# Minibinder mutations against an SRPBCC family protein

Target, an SRPBCC family protein from Haloarculaceae: MPRIQRETRIDAPRERVFDLARHVEAHVATMPDEEAVAGTGLLGPGDRVTFRAPQFGVPFELAAEVVGFDRPRRFRDVQRSGVFGSLSHEHTFEEVEGGTLMRDDVRFSMPFGPLGRLGAPVARWRLRRLVDYHAKALKRLAEGENWRRYLDD

Starting minibinder, 92 residues: MFFPFLFASLNDKDDDDLSDDEIENKKLSDKLAMRFLALLALLGQYPEYADIILSRLADVIAEARRERADRPLIRDMAKQYRGFVKYVEENQ

This is the structural model for those sequences.
Amino acid sequence: MPRIQRETRIDAPRERVFDLARHVEAHVATMPDEEAVAGTGLLGPGDRVTFRAPQFGVPFELAAEVVGFDRPRRFRDVQRSGVFGSLSHEHTFEEVEGGTLMRDDVRFSMPFGPLGRLGAPVARWRLRRLVDYHAKALKRLAEGENWRRYLDD
Amino acid sequence: MFFPFLFASLNDKDDDDLSDDEIENKKLSDKLAMRFLALLALLGQYPEYADIILSRLADVIAEARRERADRPLIRDMAKQYRGFVKYVEENQ
């Protein structure tokens, strides 16, 4: 099963990073051309979100559900509907001196049997690109001042 | 938060760690990867057009090499292309 594992050092408190990572509006703000068509706010256990992104004139959608949750150490979400055969994303957050070490562990399968499997390396390249992009955007959000827009109780 | 669309557009122009050349390279590489994936989906859907689709896949790889797209991506495209040629030959 294709897998992506990434580590990101973020100079912010672990609780802030964890809550930003599970915040629907924060995600939309960090990812261009995406919108949430279902789900809002801080996602918790069993919560669902549906994101939509247009490409090639088609409104691609992905529905995800939070299936693992241990604040502020980890959460896990899975695709319930989307372009992958299966997709699971484990997020972990370790306190380190001066901040947080965030880990992304993504596992996926392609649809369409043998042809899908043959395409997995290029799909993995794109998915790694997306994971890295999001991690950088989350780092900037958590380390700056704009996180307050999402986590101001 | 989990949101990977293989076909989502990305914009690196606000990434202060990247030069203009790196931003353009990522944009090029994303475009070519998405075209490659779309052509693979068409190959699965329309195997009777395999010769033309494989020719277009080769064209994507040639453009990626000529325009110096991301090197690991070019390697993966070339390896997968060889696998698809073999798959088509074995299933015709």

The binder's N-terminal loop lies along the target's strands and neighboring helices. Binder helices 1 and 3 meet a helical stretch of the target that runs from nonpolar L115, L118 and V122 to W125, R126 and R129. All structures and outcomes here come from prediction, and none has been measured.

## Step 1: F2->L/F7->L/L37->V/D70->K

These mutations are a large predicted loss against the start, the initial running best, and leave no reliable pose. Beforehand, binder F2 touches target D77, F7 meets target Q55, F56 and F60, L37 covers target V122 and A123, and D70 hydrogen-bonds to target W125. Their effects cannot be separated.

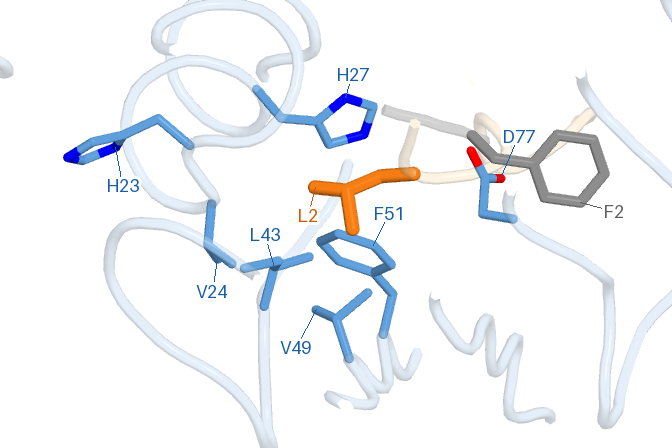
Binder F2->L, old side chain gray and new orange, with target residues including H27, F51 and D77 in blue. Each close-up shows one of several predicted models, with close polar atoms joined by dashes; only those that persist from model to model count as bonds in the text.

## Step 2: M1->L/L73->I/F84->L/Y87->L

This variant is expected to be a much weaker binder. It cannot be placed with confidence, although every replacement is hydrophobic. Originally, binder M1 meets target R22 and H27, L73 meets target V122 and W125, and F84 and Y87 cover target L115 and L118.

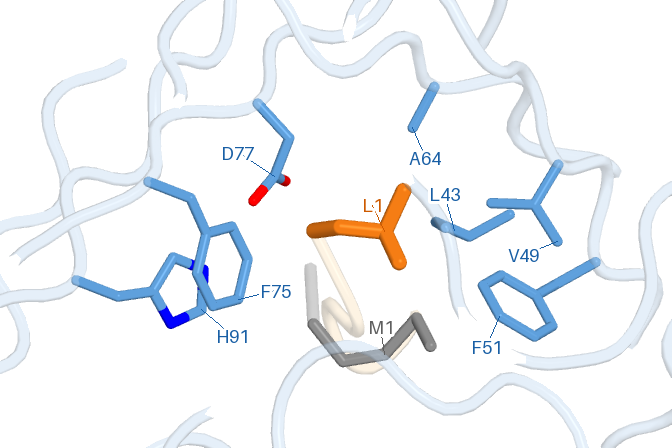
Binder M1->L with target L43, F51 and H91.

## Step 3: D30->Y

D30->Y is computed to be strongly unfavorable. Binder D30 forms salt bridges with target R126 and R129. A bulky, neutral ring cannot supply that charge pairing, which may be why no dependable pose emerges.

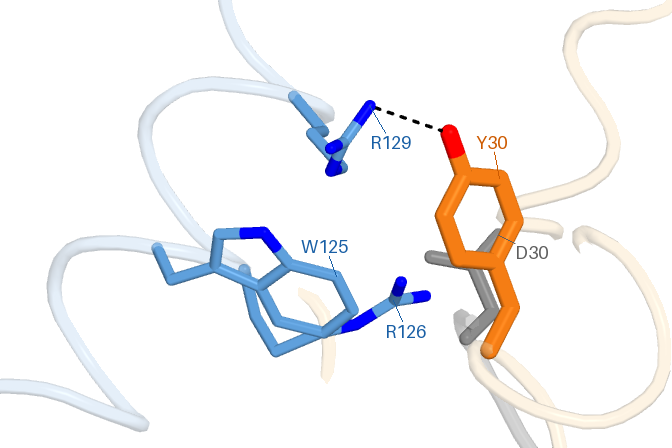
Binder D30->Y with target W125, R126 and R129.

## Step 4: M34->K

M34->K leaves predicted affinity about unchanged and is not kept. The methionine touches target Q55 and R126, while lysine retains only R126. Placing like charges together carries no evident net cost here.

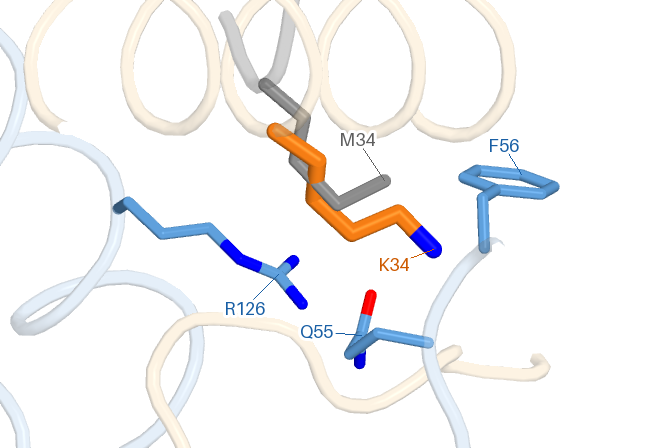
Binder M34->K with target Q55, F56 and R126.

## Step 5: F7->H/L10->V/D30->K/L40->P

The combination is expected to reduce affinity sharply, and its pose is uncertain. Lysine reverses the charge facing target R126 and R129, and proline may distort helix 1. Binder F7's aromatic contacts and L10's fit against target L130 and Y133 could also suffer.

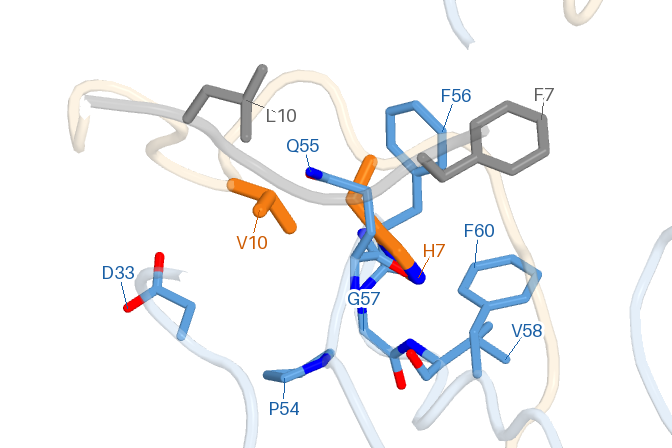
Binder F7->H/L10->V, overlaid on the earlier pose, with target Q55, F56 and F60.

## Step 6: F2->M/D12->H/K26->Y/M77->W

With these mutations, the design is predicted to bind far more weakly. Binder H12 trades the salt bridge to target R129 for a hydrogen bond, and F7 loses its backbone hydrogen bond to target Q55. Added contacts, from M2 to target A64 and W77 to target V122, evidently do not compensate.

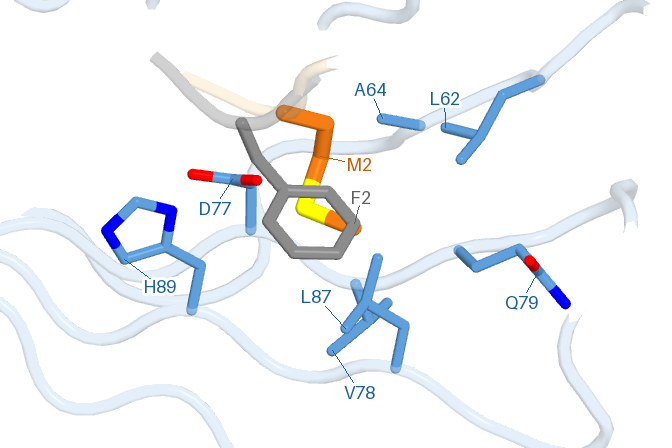
Binder F2->M with target A64, D77 and H89.

## Step 7: M34->W

M34->W is a predicted loss. Tryptophan leaves target Q55 and R126 for F56, which loses its contact with binder F7. The large ring may compete with the binder's own loop.

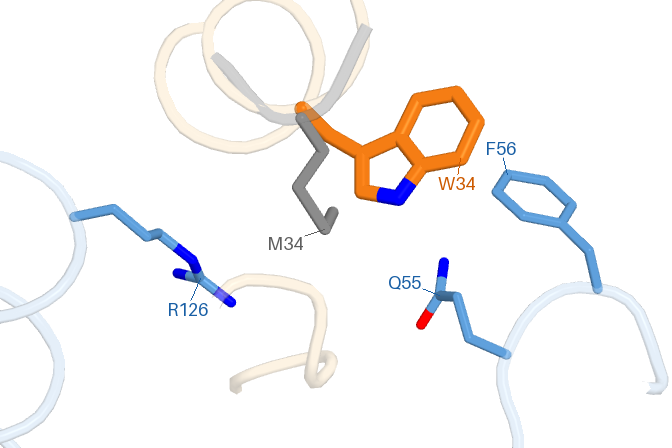
Binder M34->W with target Q55, F56 and R126.

## Step 8: D30->E

D30->E is expected to reduce affinity greatly, with no trustworthy pose remaining. Glutamate keeps the charge but adds a methylene, suggesting that the salt bridges to target R126 and R129 depend on aspartate's shorter reach.

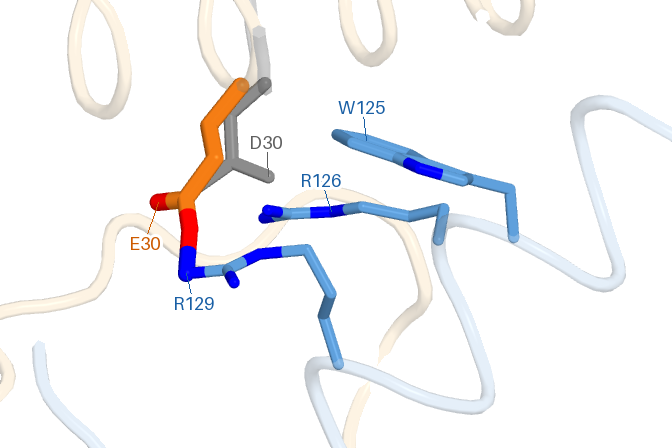
Binder D30->E with target W125, R126 and R129.

## Step 9: L73->V

A large predicted loss follows L73->V. Valine still touches target W125 but no longer reaches V122, and binder D70 loses its hydrogen bond and packing with target W125. Leucine's length probably helps seat this region.

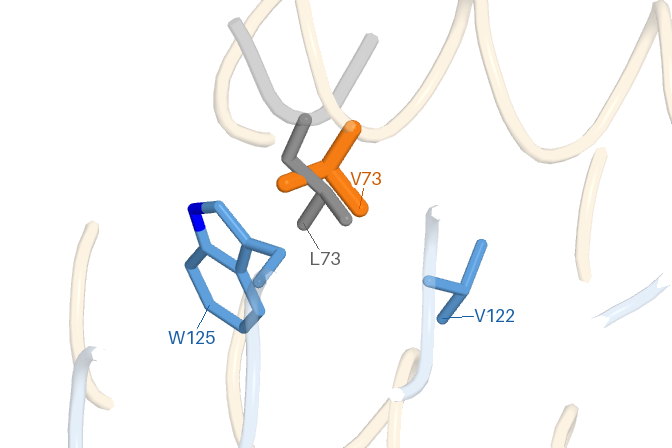
Binder L73->V with target V122 and W125.

## Step 10: K26->N

K26->N is a predicted gain and becomes the running best. Binder K26 holds a positive charge near target R129. Neutral asparagine preserves the contact and plausibly relieves repulsion at an arginine that pairs with binder D12 and D30.

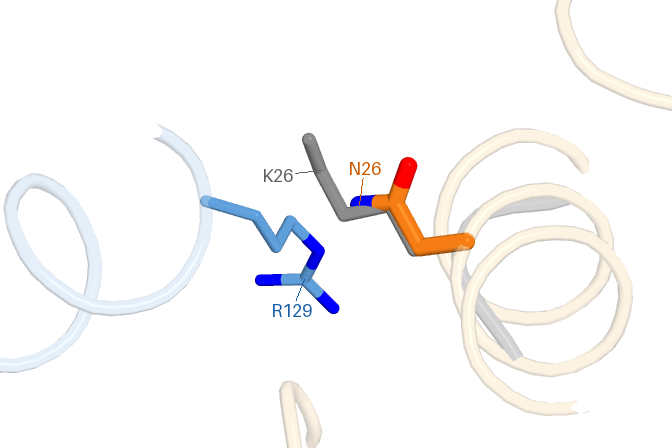
Binder K26->N with target R129.

## Step 11: F84->L

F84->L is computed to be roughly neutral and is not adopted. On binder helix 3, leucine gives up target G119 but still covers L115 and L118, so an aromatic ring seems dispensable here.

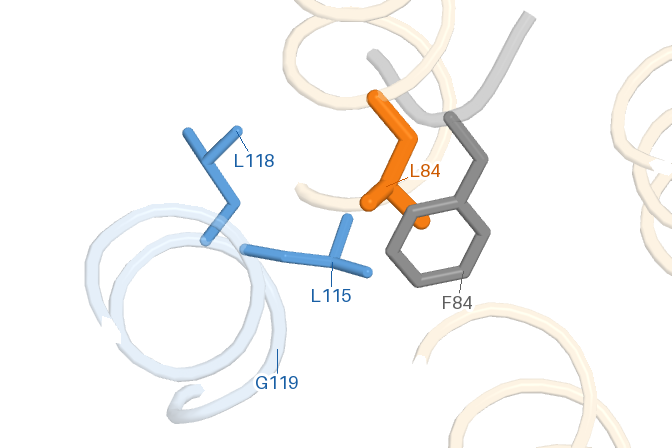
Binder F84->L with target L115, L118 and G119.

## Step 12: A41->F

The A41->F variant is predicted to bind much more tightly and takes over as the running best. Alanine on helix 1 only grazes target F112, whereas phenylalanine reaches target V83, M110, P111 and F112. Burying this nonpolar patch is the likely benefit.

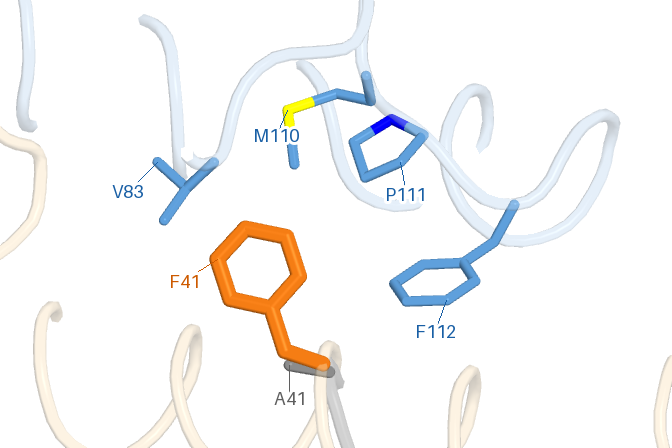
Binder A41->F with target V83, M110, P111 and F112.

## Step 13: L40->F

L40->F makes little predicted difference, so the running best stands. The ring keeps leucine's contacts with target L115 and G119 and adds M110, F112 and G116. Binder P4 meanwhile loses target L87 and L127, possibly offsetting the broader coverage.

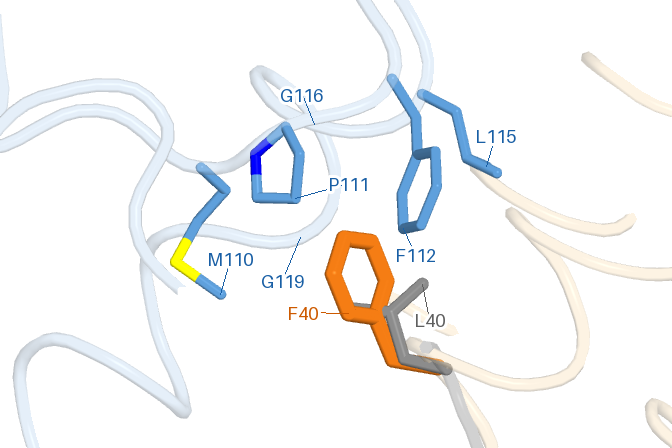
Binder L40->F with target M110, F112, L115 and G119.

## Step 14: L73->Q

L73->Q is computed to be highly unfavorable. Like valine, glutamine keeps target W125 and loses V122. Its polar amide probably suits this hydrophobic surface poorly, so length alone seems insufficient.

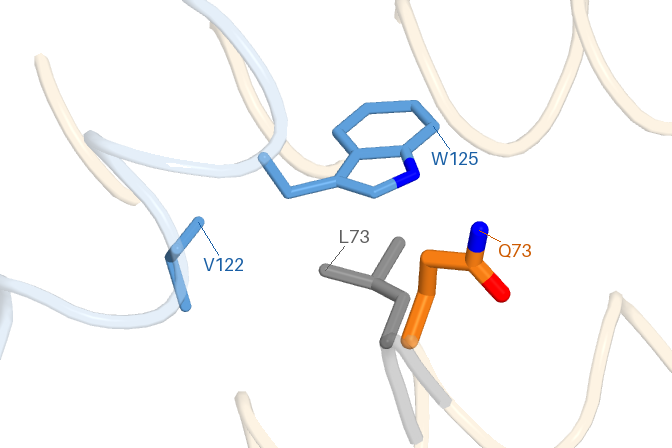
Binder L73->Q with target V122 and W125.

## Step 15: F3->P/L40->F/P72->E/Q80->S

Together these mutations are expected to enhance affinity, and all enter the running best. Binder position 3 moves from target H27, H89, V131 and H134 to strand residues A64, Q79 and L87, while binder F40 again broadens its coverage. Binder E72 touches target W125 and forms a salt bridge with R128, where proline had no lasting contact. Binder S80 sheds glutamine's packing and shifts its hydrogen bond from the backbone of target V122 to that of L118. No single mutation can be credited.

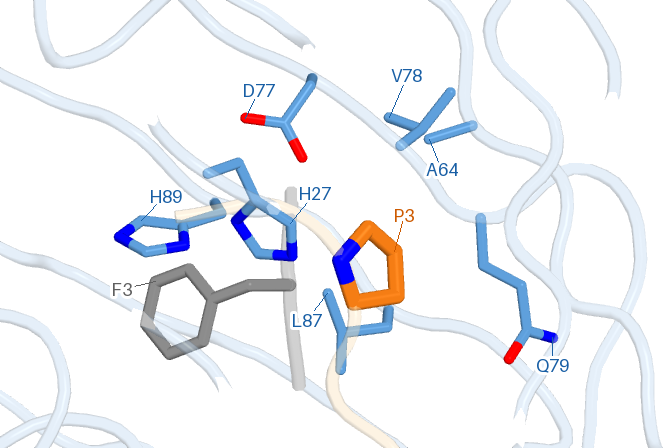
Binder F3->P with target H27, A64, Q79 and L87.

## Step 16: L10->K/D30->S/D70->E/F84->L

This set yields a predicted loss. Binder K10 leaves target P32, R129, L130 and Y133 for D33, and binder S30 replaces the aspartate's salt bridges with a hydrogen bond to target R126. Binder E70 gains a salt bridge to target R129 but drops the hydrogen bond to W125. The forfeited contacts apparently outweigh the new ones.

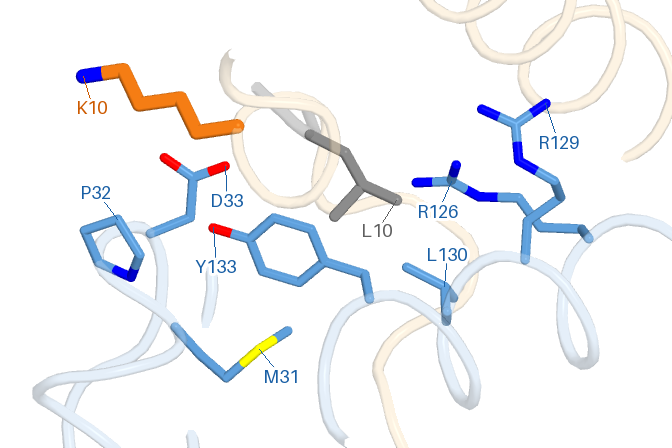
Binder L10->K with target P32, D33, L130 and Y133.

## Step 17: M1->L

Predicted binding holds steady with M1->L, which is not retained. Leucine moves toward target V24, H27, L43, V49 and F51, while binder F2 takes over methionine's contacts with target H89, L130 and V131. The hydrophobic neighbors roughly trade places, which may explain the even result.

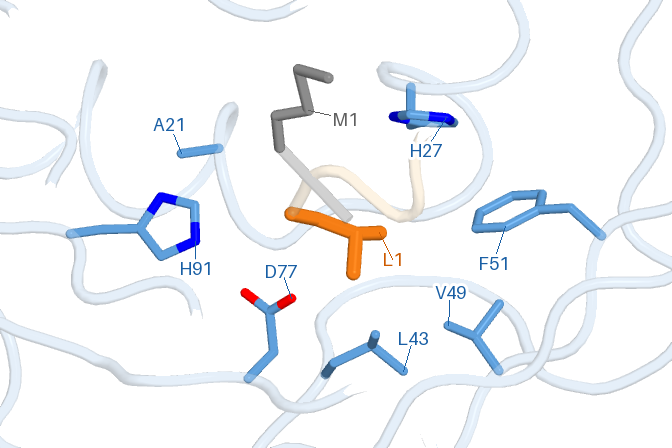
Binder M1->L with target H27, L43, V49 and F51.

## The overall best and what the target favors

The best design, from step 15, carries F3->P/K26->N/L40->F/A41->F/P72->E/Q80->S and is expected to be a much stronger binder than the start.

Its sequence: MFPPFLFASLNDKDDDDLSDDEIENNKLSDKLAMRFLALFFLLGQYPEYADIILSRLADVIAEARRERADRELIRDMAKSYRGFVKYVEENQ

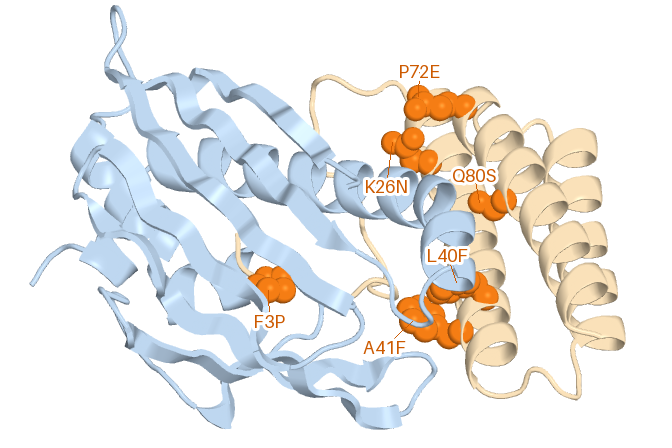
The final complex, target pale blue and binder pale orange, with side chains that differ from the start as orange spheres.

The predictions favor hydrophobic coverage alongside well-placed charges. The binder's N-terminal loop lays nonpolar F2, F5, L6, F7 and L10 against the target, with some freedom at its tip. On helix 1, phenylalanine at 41, facing target V83 and M110 to F112, gives the clearest predicted gain. Leucine and phenylalanine serve about equally at binder positions 40 and 84, whereas position 73, beside target W125, favors leucine over valine or glutamine.

Near target R126 and R129, the predictions favor aspartate at binder position 30 and neutral asparagine over lysine at 26. Binder D12, D15 and E72 add salt bridges to target R129, K136 and R128, respectively, though none is tested alone. The changes to avoid are a longer or bulkier side chain at binder position 30, tryptophan at 34, and a shorter or polar side chain at 73.